A minibinder for a DUF1659 domain-containing protein

The target is a DUF1659 domain-containing protein from Alphaproteobacteria.

Target sequence: MKTTIGAFDAATKQVKVIFTEGEIRHERPVNAVMKDGNYDKIATKERVAEVARGVAVKISVGAISTPPVLELPTEAE

Starting binder: SEEEEEEEEEILKLIEKLAQQPDYNPEDIQDYLFAEYIEKAIKKKDKKKLKKLLKVFKKIVKKDNLSEEIKKTLREIIEILEKLIAQ

Structure prediction before any mutation:
Amino acid sequence: MKTTIGAFDAATKQVKVIFTEGEIRHERPVNAVMKDGNYDKIATKERVAEVARGVAVKISVGAISTPPVLELPTEAE
Amino acid sequence: SEEEEEEEEEILKLIEKLAQQPDYNPEDIQDYLFAEYIEKAIKKKDKKKLKKLLKVFKKIVKKDNLSEEIKKTLREIIEILEKLIAQ
């Protein structure tokens, strides 16, 4: 599985993360790690790596699919 | 069992700790729980452990001190575990 960390959003204090495994693309925010009010990129990457382990498990059991926005159909249709 | 009660308490304390952080995200909590407690049982196809985890999460989801956002994410874990056990 590949993990891409997007830009930091100062309003939400989150980063957008894209998880890709084969045909599955899962995008969601992950809370950024803040240190003294500043974005800690290294610590945020470590947090995202922990989240990625759980996302990988959910993908492996079929609990995550690509969102059906503007893509029809995604599965065997 | 005493082991299930210890695991229940450990999981609940982790959830409460994460939920108290000002920047918590319920979806992050769910993914941490999959990574820390569920992954091994899934990879080993250990149905006995999956059944024990299901029982633990069903007890935790009934706790009154958890927000509905957290309970919703716990119900998702429960549904996934039930489907895995039924295979």

Every structure here, and every verdict on whether binding rises, falls or holds, is computed rather than measured.

The first variant makes the binder swaps E27->Q and D31->P, and computed binding goes down sharply. In the starting design, E27 rests against target R28, while D31 forms salt bridges to target R28 and K58. The variant cannot be placed reliably on the target. Proline probably disturbs the binder's second helix, though losing two acids may also matter.

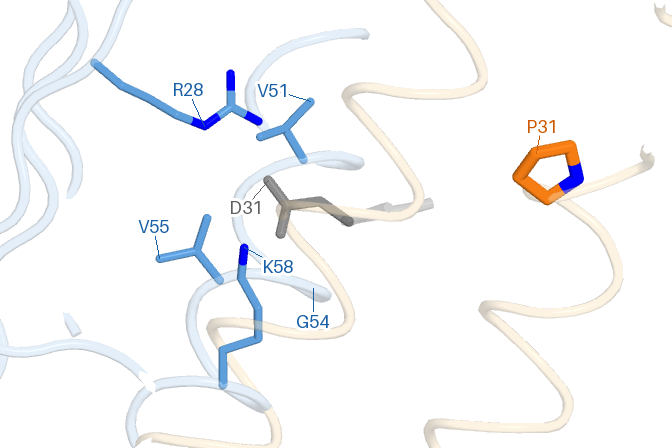
D31->P overlaid on the earlier pose near target R28 and K58, with the old side chain gray, the new one orange and target residues blue. Dashes in these pictures mark polar contacts in a single prediction; some don't hold up in repeat predictions, and the text doesn't count them.

Y32->F with A35->W underperforms the starting design in silico. Y32 lies against target E50 and V51, whereas phenylalanine finds no lasting contact. Tryptophan still meets target R53, but binder E36 and E39 lose their salt bridges to it, suggesting that the large ring crowds the arginine.

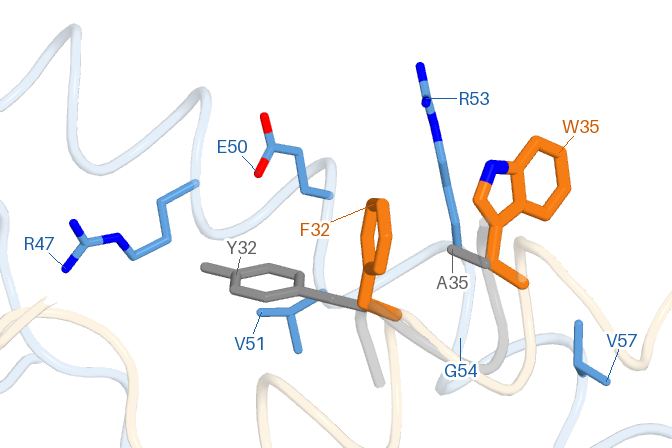
A35->W and Y32->F beside target E50, V51 and R53.

Pairing Q30->F with F34->L is expected to hurt. Position 30 trades a hydrogen bond to target K58 for simple packing. Leucine keeps the contacts of F34 with target G54, V57 and K58, but binder I42 leaves target V61. Either the missing hydrogen bond or the smaller side chain at 34 could be responsible.

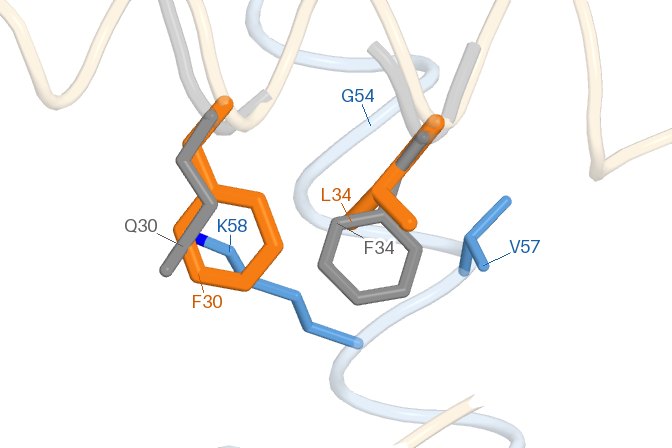
F34->L and Q30->F with target G54, V57 and K58.

The variant carrying D28->E and A35->I comes out behind in the prediction. Originally D28 pairs with target R28, and A35 sits against target R53. No trustworthy arrangement emerges for the new complex, so it is only a guess that the larger side chains fit these second-helix sites poorly.

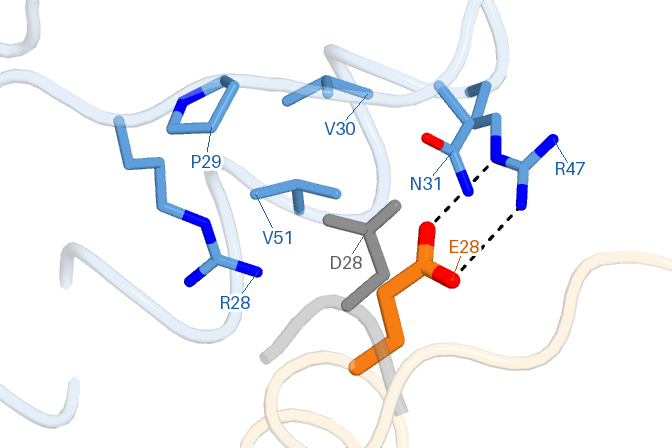
D28->E near target R28, N31 and V51.

At the same positions, D28->A with A35->D is computed to be unfavorable. Alanine gives up the salt bridge to target R28, and the new aspartate lands near target E50, where like charges presumably repel. The binder shifts, and its D23 loses hold of target N31 and R47.

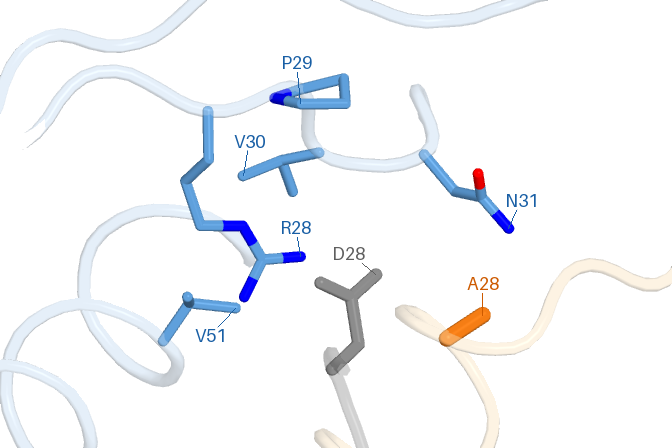
D28->A among target R28, P29, V30 and N31.

Y32->I together with I80->V outperforms the starting design in silico and becomes the best design so far. I32 keeps contact with target E50 but not V51. In the fourth helix, I80 leans on target A63, while valine only grazes it and V61. These reduced contacts do not explain the gain.

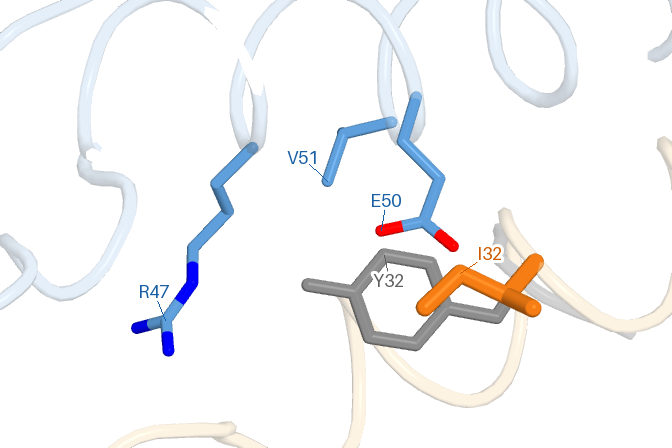
Y32->I beside target R47, E50 and V51.

With E27->A and E39->F added to that design, computed binding goes down. Alanine stays against target R28 but cannot make the glutamate's salt bridge. Phenylalanine touches target V57, as E39 already does. Removing two acids from a helix that faces a positively charged surface is a plausible cost.

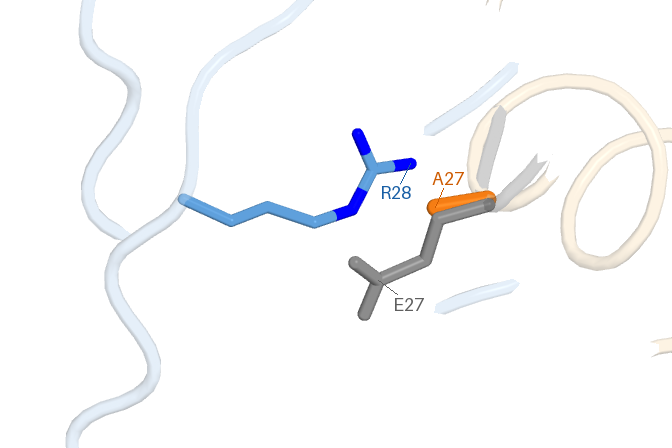
E27->A at target R28, with the earlier binder overlaid on the new pose.

The combination of F34->Y and E36->P is expected to hurt badly. Tyrosine preserves the packing against target G54, V57 and K58, while proline loses the salt bridge to target R53. Binder I42 also parts from target V61. Distortion of the second helix by proline seems likely, although the added hydroxyl is not tested alone.

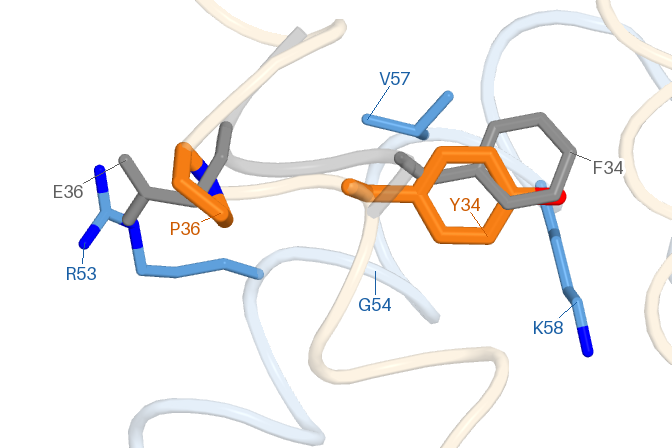
F34->Y and E36->P with target R53, G54, V57 and K58.

A35->L plus E39->I comes out far behind in the prediction. Leucine loses alanine's contact with target R53 and merely brushes E50. Isoleucine stays on target V57, but binder I42 slips off target V61. The result fits a need for a small residue at 35, an acid at 39, or both.

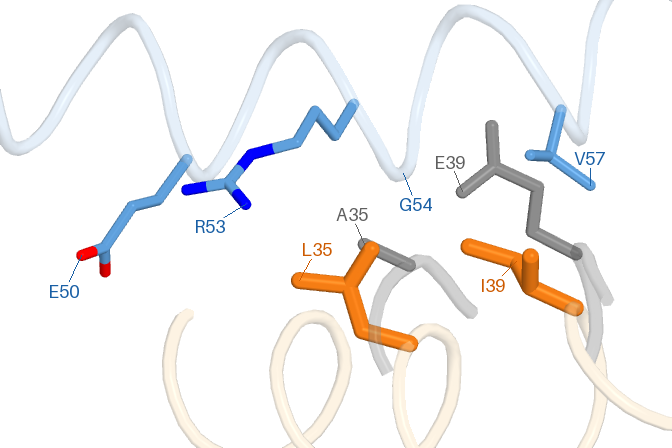
E39->I and A35->L near target E50, R53 and V57.

The loop swaps D23->T and K45->R leave computed binding about level and are not kept. Threonine retains the backbone hydrogen bond to target N31 and adds hydrogen bonding to target R47, with no evident net benefit. Neither side chain at 45 holds a steady contact with the target.

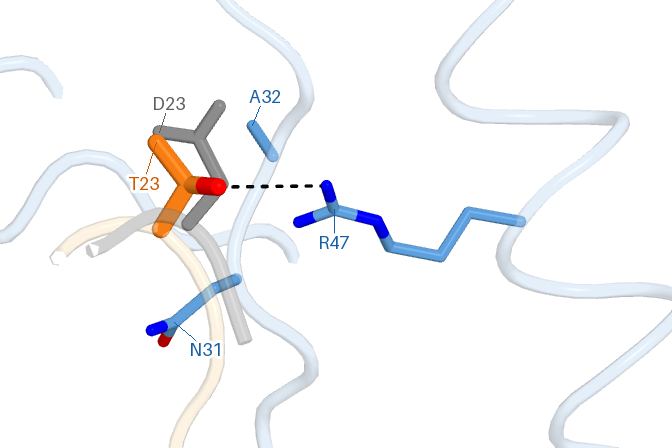
D23->T beside target N31, A32 and R47.

E10->A with L84->P is computed to be favorable, and both swaps enter the best design so far. Position 10, in the first helix, has no lasting target contact either way. Proline in the end loop gives up leucine's contact with target V61, but binder V80 now settles against that valine, and E27 gains a backbone hydrogen bond to target R28. A reshaped loop may help, though neither swap is isolated.

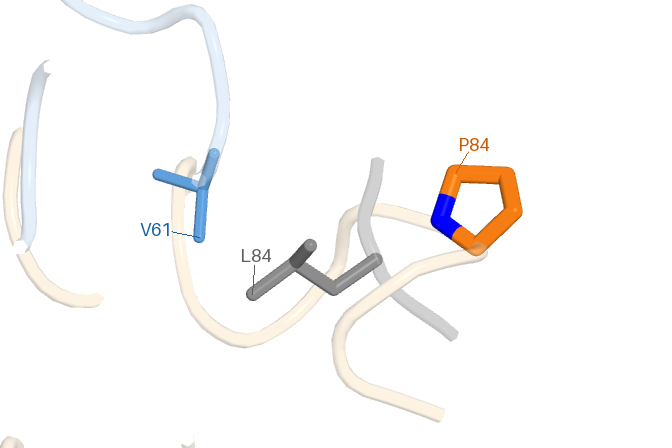
L84->P next to target V61.

When E36->Q and K51->R are added, computed binding goes up, and both are carried forward. E36 bridges to target R53 but also sits close to the like charge of target E50. Neutral glutamine hydrogen-bonds to E50 instead, while binder D23 gains a salt bridge and Y24 a hydrogen bond to target R47. Relief of repulsion is a reasonable reading, since binder position 51, in the third helix, does not engage the target, but an indirect effect from there remains possible.

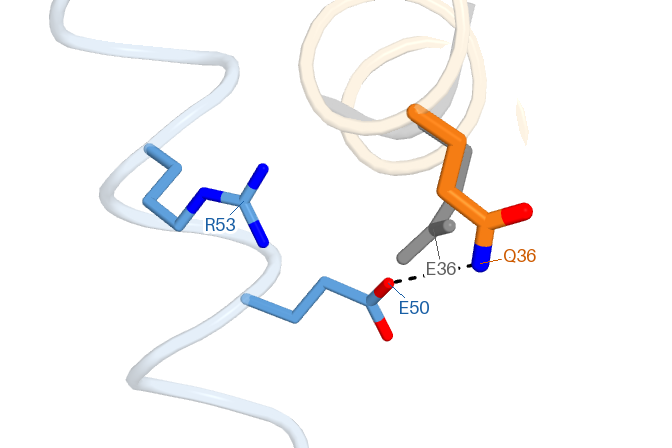
E36->Q with target E50 and R53.

Q30->E and I85->L together underperform the best design so far in silico. Glutamate turns the hydrogen bond with target K58 into a salt bridge. However, leucine loses the contact of I85 with target V61, and binder V80 and K83 let go of that residue too. The looser grip there may outweigh the new charge pair.

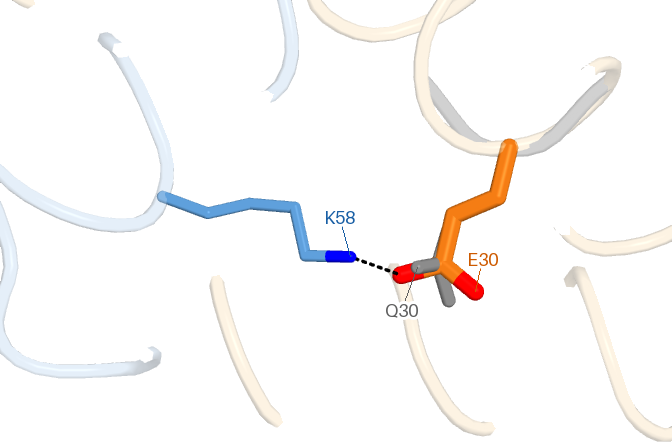
Q30->E at target K58.

A variant with D28->N and I38->Q is computed to be strongly unfavorable. D28 makes a salt bridge to target R28, touches V30 and hydrogen-bonds to the backbone of N31, whereas binder I38 only skims target V57. The new complex has no dependable structure. Loss of the charge is one possible cause, and a polar residue at 38 could also weaken the binder's own fold.

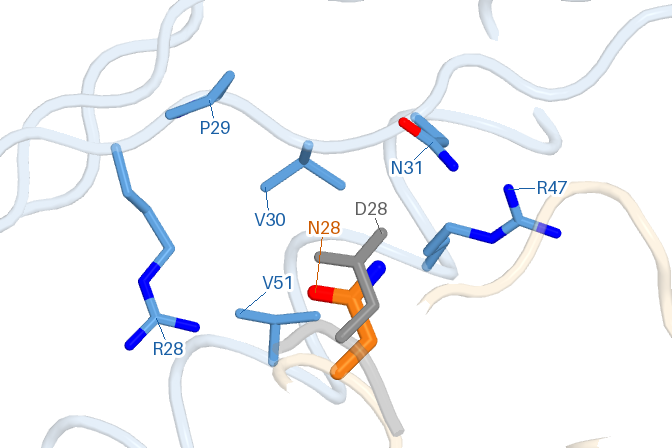
D28->N among target R28, V30 and N31.

Swapping D23->Q and F34->K sends computed binding down steeply. Glutamine forfeits the salt bridge to target R47. Lysine covers the same patch as F34 but brings a positive charge next to target K58, probably repelling it. Binder K83 and I85 also lose contacts with target V61.

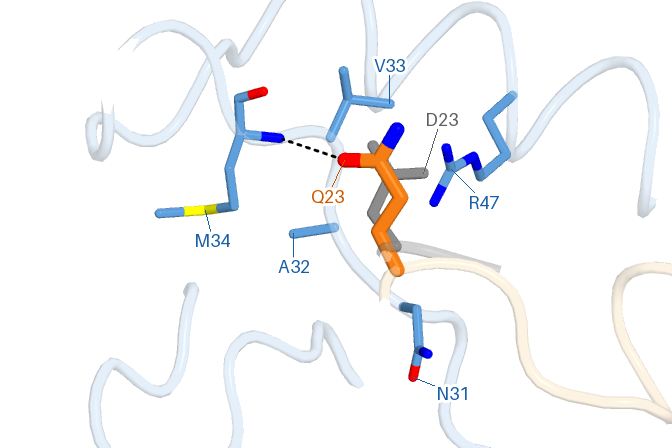
D23->Q near target N31 and R47.

Q30->E combined with I42->A comes out behind in the prediction. Glutamate again bridges to target K58, but alanine no longer reaches target V61, and binder V80 and K83 lose their contacts with it. Both variants containing E30 show these last two losses, so the glutamate itself may share the blame with the shortened side chain.

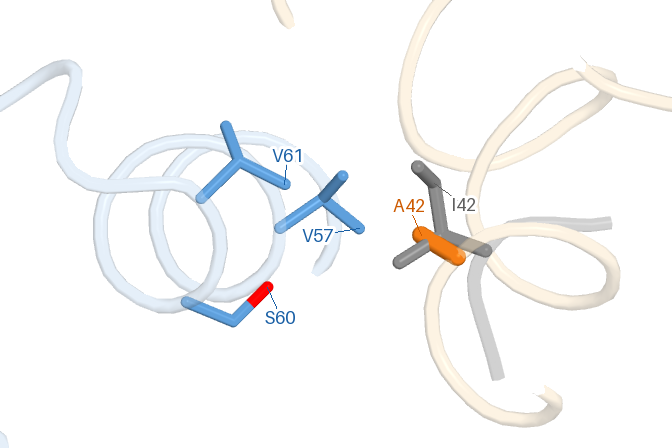
I42->A beside target V57, S60 and V61.

The loop swaps N25->W and I85->Y are expected to hurt greatly. Tryptophan still touches target N31 but lacks the asparagine's hydrogen bond. Tyrosine stays on target V61 and bonds to its backbone, while binder K83 loses its bonds to the backbone of target V61 and G62. The bulky rings may be displacing well-placed polar contacts.

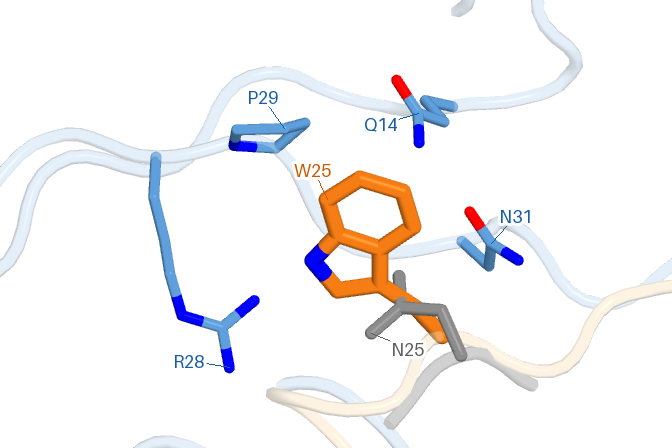
N25->W with target Q14, R28, P29 and N31.

The best design overall carries E10->A, Y32->I, E36->Q, K51->R, I80->V and L84->P. It far outperforms the start in silico, and its interface is predicted with confidence.

Final sequence: SEEEEEEEEAILKLIEKLAQQPDYNPEDIQDILFAQYIEKAIKKKDKKKLRKLLKVFKKIVKKDNLSEEIKKTLREIIEVLEKPIAQ

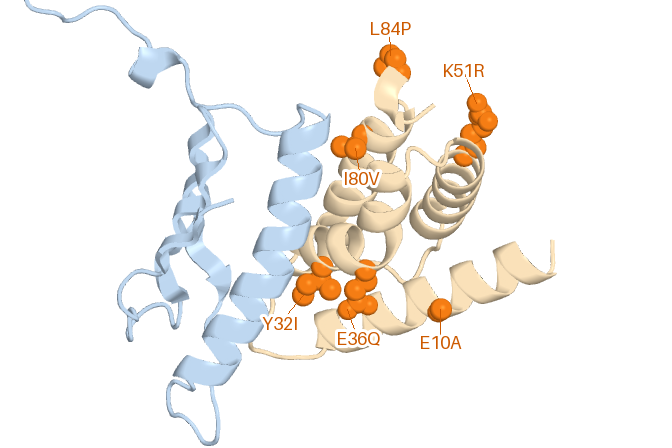
The final complex, with the target pale blue, the binder pale orange and side chains that differ from the start as orange spheres.

The predictions favor a binder that meets this target's basic residues with acids: D23 for target R47, E27 and D28 for R28, D31 for R28 and K58, and E39 for R53. Neutral amides suit other sites, with binder Q36 facing target E50, Q30 facing K58 and N25 facing N31. Hydrophobic contact comes from binder F34 on target G54, V57 and K58, I32 on target E50, a small A35 against target R53, and I42, V80 and I85 around target V61, whose backbone bonds to binder K83.

Because the swaps come in pairs, each preference is an inference. With that caution, the predictions argue against proline in the second helix, anything larger than alanine at 35, bulky rings at 25 and 85, removing the acids that meet target R28, placing like charges beside target E50 or K58, and thinning the packing around target V61.